The binder covered a helical surface of phosphoribosyl-ATP pyrophosphatase, where lysines and glutamates lay beside a hydrophobic patch of isoleucine, methionine and valine.

Target sequence: MSGFTLSDLERIVDERSKAPPEESWTAKLCAAGQPKAAKKLGEEAIEAVMAAVTGDRDNLTYEAADLLYHLMVVLKIAGIPLQNVMGELERRTAQSGLQEKASR

Starting minibinder, 91 residues: SLEAYLSAPVSPELERRIRGAVHGIGSAAIRLIGVIKKRAKKSKDYQKELSALEKNLKDLKAKKKYVLKDLYGVRDLAKGVLSVMDEVFSQ

The binder's fourth helix ran along this surface from target Pro35 to Val53, while its second helix met target Val49 and Val53. All structures and binding outcomes here were computed, and none was measured. Each variant was made from, and compared with, the best binder so far, called the reference.

## Variant 1: position 79

Phenylalanine went in place of Lys79, a fourth-helix residue that lay against target Glu43 and formed a salt bridge with Glu47. With this substitution, predicted binding tightened, and the variant became the reference. Phe79 still touched both glutamates and also reached target Ile46, suggesting that nonpolar packing was worth more here than the charge pair.

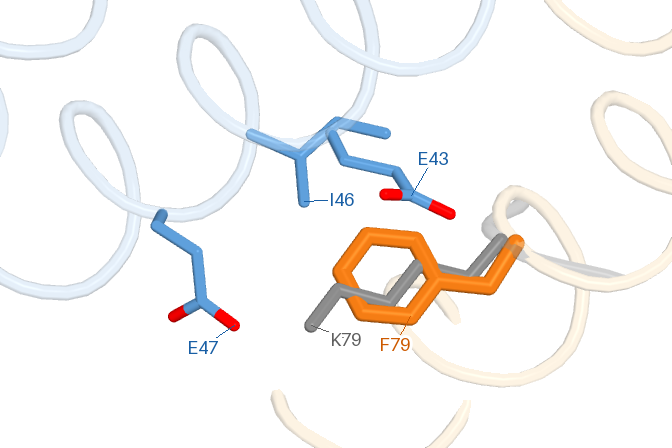
Phenylalanine (orange) in place of binder Lys79 (gray), with target Glu43, Ile46 and Glu47 (blue). Dashes in these pictures mark polar contacts in a single prediction; the text follows the consensus of the predictions, so the two can differ.

## Variant 2: position 18

Valine was tried in place of Ile18, which grazed target Val53 from the second helix. The variant was predicted to bind about as well, so the reference stayed. The smaller side chain remained marginal, and a new hydrogen bond from binder Arg17 to the backbone of target Val53 brought no evident benefit.

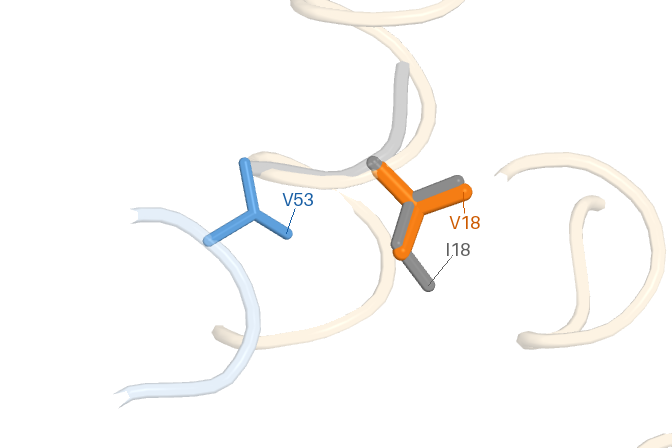
Valine in place of binder Ile18, with target Val53.

## Variant 3: position 90

Tyrosine went in place of Ser90, which brushed target Pro35 from the end of the fourth helix. Computationally, this binder bound far less favorably than the reference. The ring settled against target Ala32 and Pro35, so the contacts, having grown, did not explain the loss.

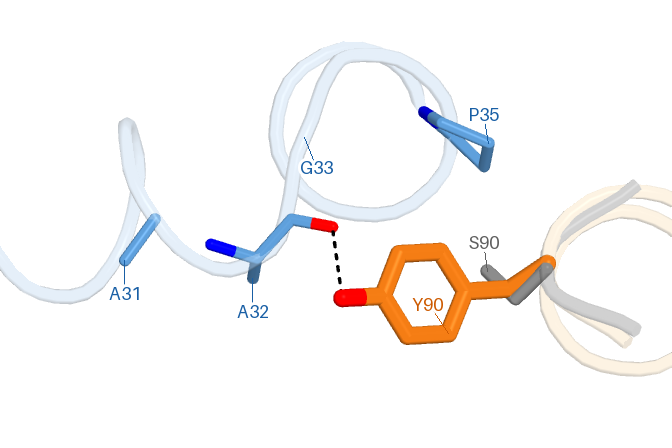
Tyrosine in place of binder Ser90, with target Ala31, Ala32, Gly33 and Pro35.

## Variant 4: position 75

Tryptophan stood in place of Arg75, a fourth-helix residue that rested on target Ile46 and Met50 and formed a salt bridge with Glu47. The variant was expected to fall far short of the reference. Trp75 kept those neighbors but offered Glu47 a neutral hydrogen bond. Lost charge or the rigid ring's bulk may have been responsible.

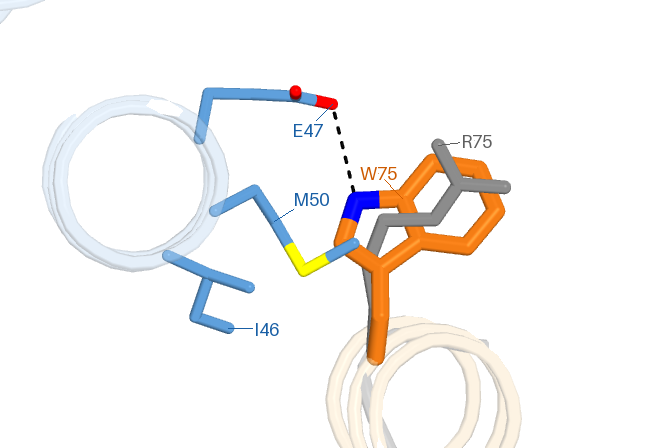
Tryptophan in place of binder Arg75, with target Ile46, Glu47 and Met50.

## Variant 5: position 86

Glutamate went in place of Asp86, which met target Lys36 and Lys39 from the fourth helix. Modelled with the target, the variant seemed a stronger binder and became the reference. Glu86 added contact with target Pro35 and a salt bridge to Lys39, probably because its extra methylene brought the carboxylate within reach.

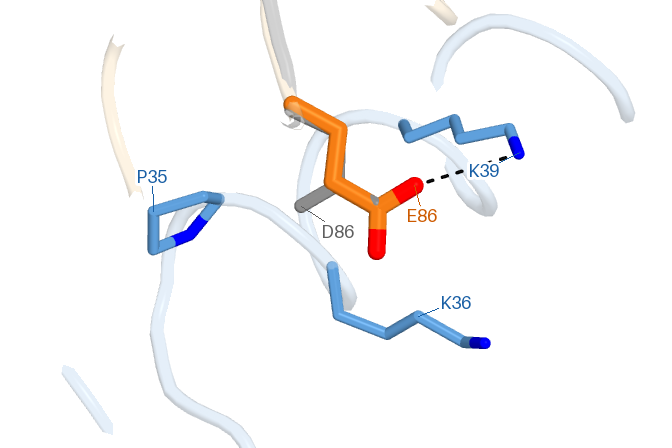
Glutamate in place of binder Asp86, with target Pro35, Lys36 and Lys39.

## Variant 6: position 75

Tyrosine was tried in place of Arg75, which still lay across target Ile46 and Met50 and paired with Glu47. Predicted binding became much looser. Like tryptophan, tyrosine preserved the packing and hydrogen-bonded to Glu47, suggesting again that a neutral ring could not replace a flexible, charged side chain.

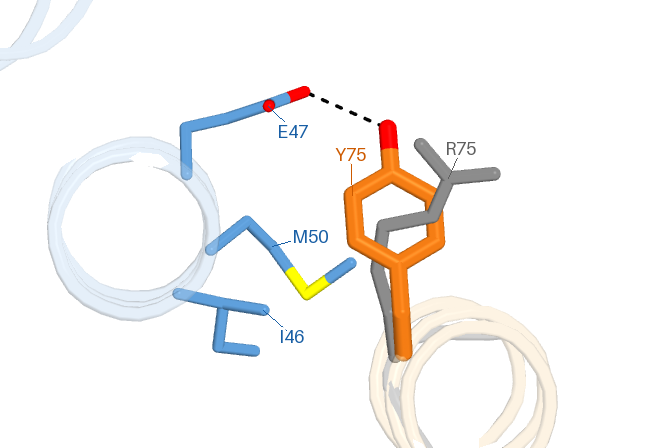
Tyrosine in place of binder Arg75, with target Ile46, Glu47 and Met50.

## Variant 7: positions 42, 75 and 79

Aspartate went in place of Lys42, a loop residue without steady target contact, and lysine in place of both Arg75 and Phe79, which together covered target Glu43, Ile46, Glu47 and Met50. The variant was predicted to bind worse. Asp42 stayed disengaged, Lys75 lacked the salt bridge to target Glu47, and Lys79 formed one but lost target Ile46. Either interface change could have contributed, but this variant could not separate them.

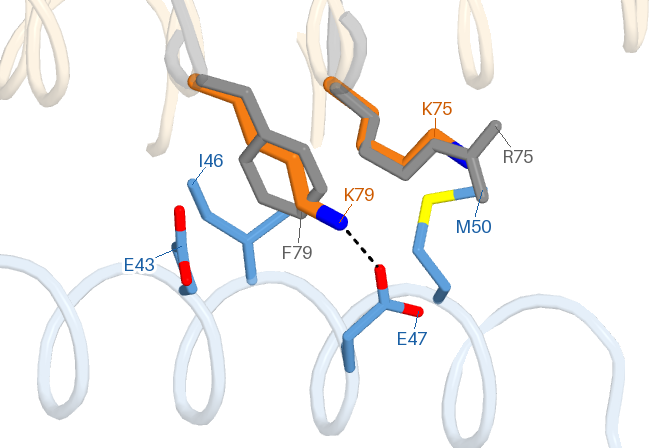
Lysines in place of binder Arg75 and Phe79, with target Glu43, Ile46, Glu47 and Met50.

## Variant 8: position 26

Alanine stood in place of Gly26, a second-helix residue with no lasting target contact. Computationally, the variant bound comparably to the reference and was not kept. Alanine generally suits helices better than glycine, but it too made no steady contact with the target.

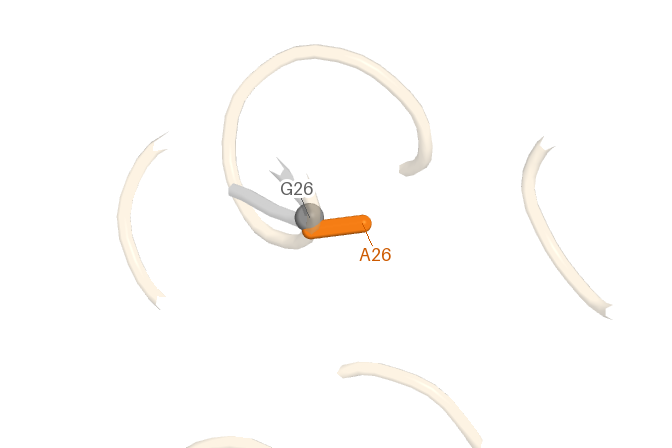
Alanine in place of binder Gly26, with no target residue near enough to draw.

## Variant 9: position 82

Tyrosine went in place of Leu82, which sat over target Gly42 and Glu43 from the fourth helix. Binding was expected to fall far below that of the reference. Tyr82 also reached target Lys39 and Ile46, and binder Ile25 gained contact with Ile46. These gains did not explain the result, though a bulky ring may fit poorly where glycine lets helices approach closely.

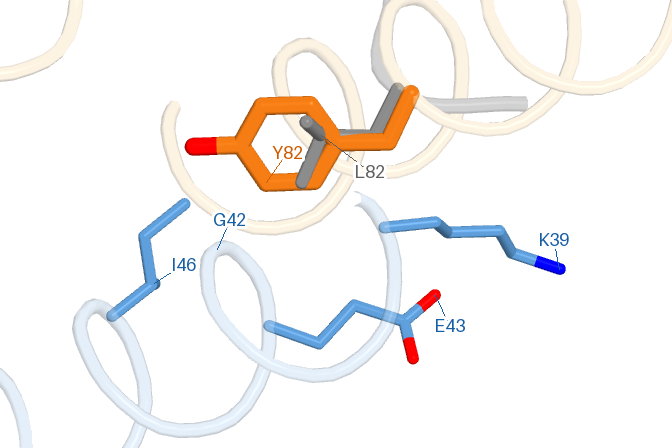
Tyrosine in place of binder Leu82, with target Lys39, Gly42, Glu43 and Ile46.

## Variant 10: position 86

Tyrosine was tried in place of Glu86, which touched target Pro35 and Lys36 and paired with Lys39. In the modelled complex, this seemed a much weaker binder. Tyr86 kept the same neighbors without the salt bridge, pointing to the value of a well-placed negative charge.

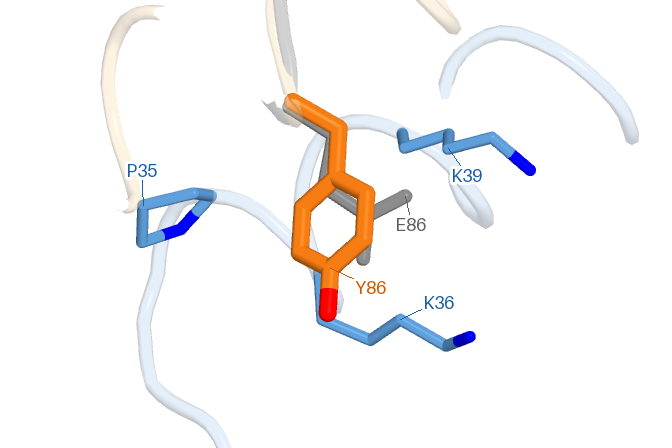
Tyrosine in place of binder Glu86, with target Pro35, Lys36 and Lys39.

## Variant 11: position 79

Arginine went in place of Phe79, whose ring lay against target Glu43, Ile46 and Glu47. The substitution loosened predicted binding. Arg79 formed salt bridges with both glutamates but left Ile46, while binder Arg75 lost its bridge to target Glu47. The new charge apparently sacrificed packing and competed with its neighbor.

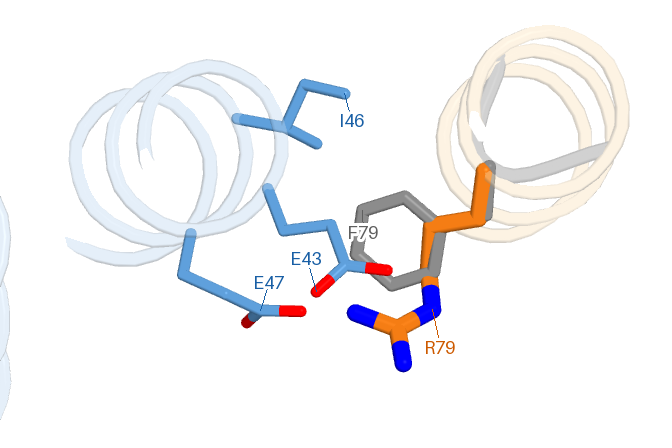
Arginine in place of binder Phe79, with target Glu43, Ile46 and Glu47.

## Variant 12: positions 35, 48 and 83

Alanine stood in place of both Val35 and Lys48, on the second and third helices, neither in steady target contact. Aspartate went in place of Ser83, which skimmed target Lys39 from the fourth helix. The variant was predicted to bind better, and all three substitutions entered the reference. The alanines stayed off the interface, while Asp83 formed a salt bridge with target Lys39 despite lying near the like-charged Glu43. That bridge was a plausible cause, although no substitution was tested alone.

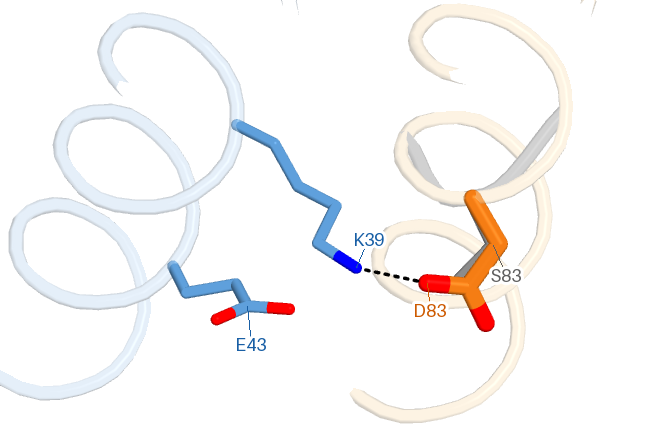
Aspartate in place of binder Ser83, with target Lys39 and Glu43.

## Variant 13: position 17

Alanine was tried in place of Arg17, which leaned on target Val53 from the second helix. Computed binding compared unfavorably with the reference. Ala17 still touched Val53, so the contacts offered no clear explanation.

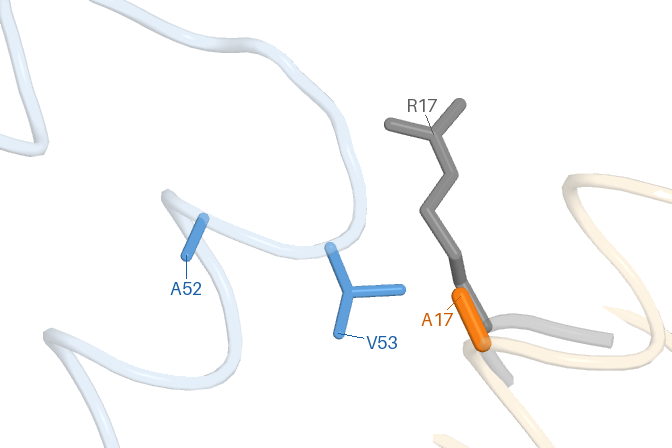
Alanine in place of binder Arg17, with target Ala52 and Val53.

## Variant 14: position 79

Lysine alone went in place of Phe79, which still covered target Glu43, Ile46 and Glu47. The variant was expected to fall short of the reference. Lys79 paired with Glu47 but lost the ring's packing. Binder Arg75 again lost its salt bridge, and binder Leu82 lost a contact it had by then made with target Lys39. As with arginine, positive charge seemed a poor trade here.

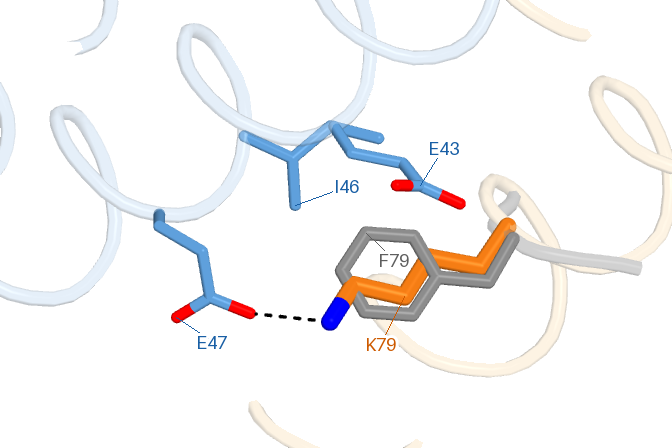
Lysine in place of binder Phe79, with target Glu43, Ile46 and Glu47.

## Variant 15: positions 14, 17 and 86

This variant had aspartate in place of Leu14, phenylalanine in place of Arg17 and proline in place of Glu86. On the second helix, Leu14 had grazed target Val53 and Arg17 had rested against it, while Glu86 had met target Pro35, Lys36 and Lys39. Modelled in complex, it seemed a far weaker binder. Asp14 lost steady contact, Phe17 only brushed Val53, and Pro86 gave up Lys36 and the salt bridge to Lys39. Proline may also have disturbed the helix, but the effects could not be separated.

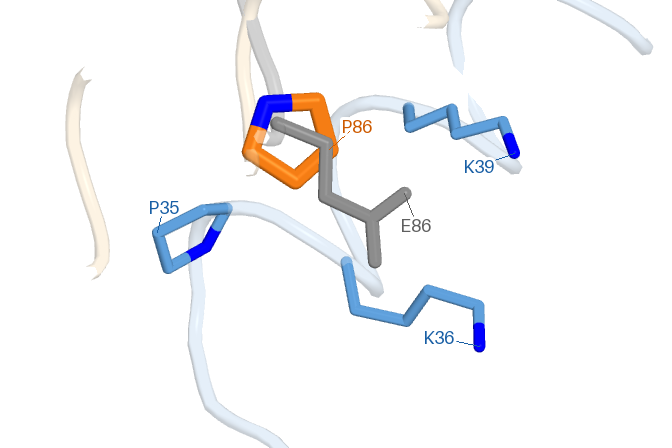
Proline in place of binder Glu86, with target Pro35, Lys36 and Lys39.

## Variant 16: positions 75, 82 and 85

Tyrosine went in place of Arg75, glutamate in place of Leu82 and leucine in place of Met85. Along the fourth helix, Arg75 had engaged target Ile46, Glu47 and Met50; Leu82, target Lys39, Gly42 and Glu43; and Met85, target Ala38 and Lys39. Predicted binding was much looser. The binder could not be placed reliably, leaving its new contacts unknown, though Tyr75 alone had already been costly.

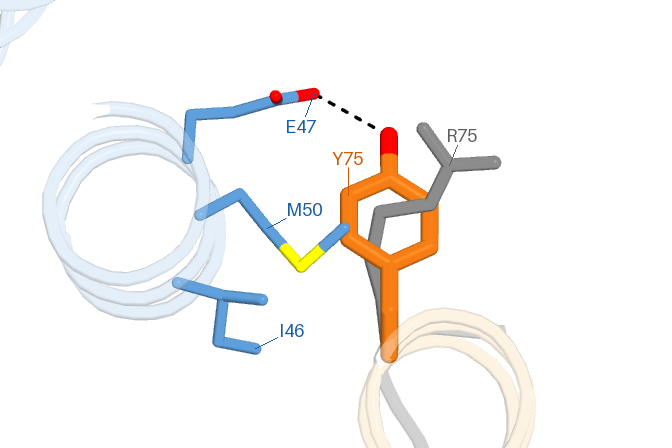
Tyrosine in place of binder Arg75, with target Ile46, Glu47 and Met50.

## Variant 17: position 17

Tyrosine stood in place of Arg17, which lay against target Val53. The variant was predicted to bind far worse. Tyr17 kept that contact, while binder Leu82 lost target Lys39. The ring may have shifted the binder's seating, but local contacts explained neither this loss nor the one with alanine.

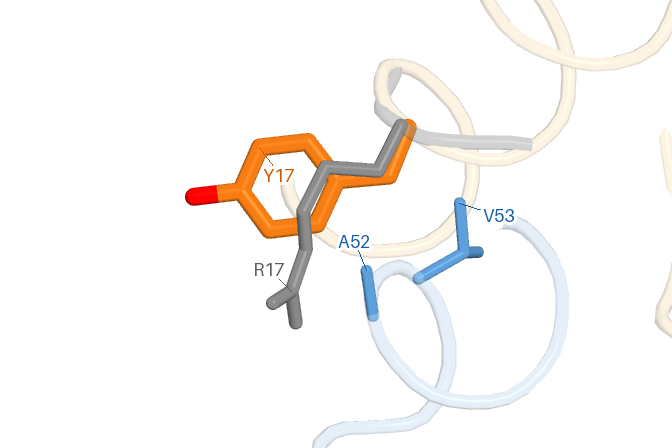
Tyrosine in place of binder Arg17, with target Ala52 and Val53.

## The resulting design

Variant 12 was the best overall, with a confidently modelled interface and predicted binding far better than the start. It carried Ala35, Ala48, Phe79, Asp83 and Glu86.

Final sequence: SLEAYLSAPVSPELERRIRGAVHGIGSAAIRLIGAIKKRAKKSKDYQAELSALEKNLKDLKAKKKYVLKDLYGVRDLAFGVLDVMEEVFSQ

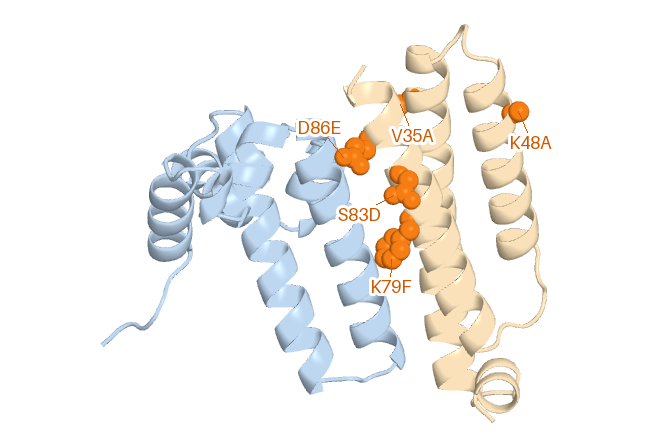
The final complex, with the target pale blue, the binder pale orange and side chains that differ from the start as orange spheres.

The predictions favored a fourth helix that matched the target's chemistry along its length. Binder Arg75 supplied a long, positive side chain for target Ile46, Glu47 and Met50, and Phe79 a nonpolar ring reaching Ile46. Leu82 offered moderate hydrophobic bulk over target Gly42. Glu86 gave an acid long enough to pair with target Lys39, possibly helped by binder Asp83.

At the edge, arginine was preferred at binder position 17. Binder Ile25, Leu71 and Tyr72 covered the hydrophobic patch, and Met85 and Phe89 the opposite end, though none was varied alone. The predictions disfavored tyrosine at binder positions 17, 75, 82, 86 and 90, tryptophan at 75, alanine at 17 and positive charge at 79, even where the substitution added contacts.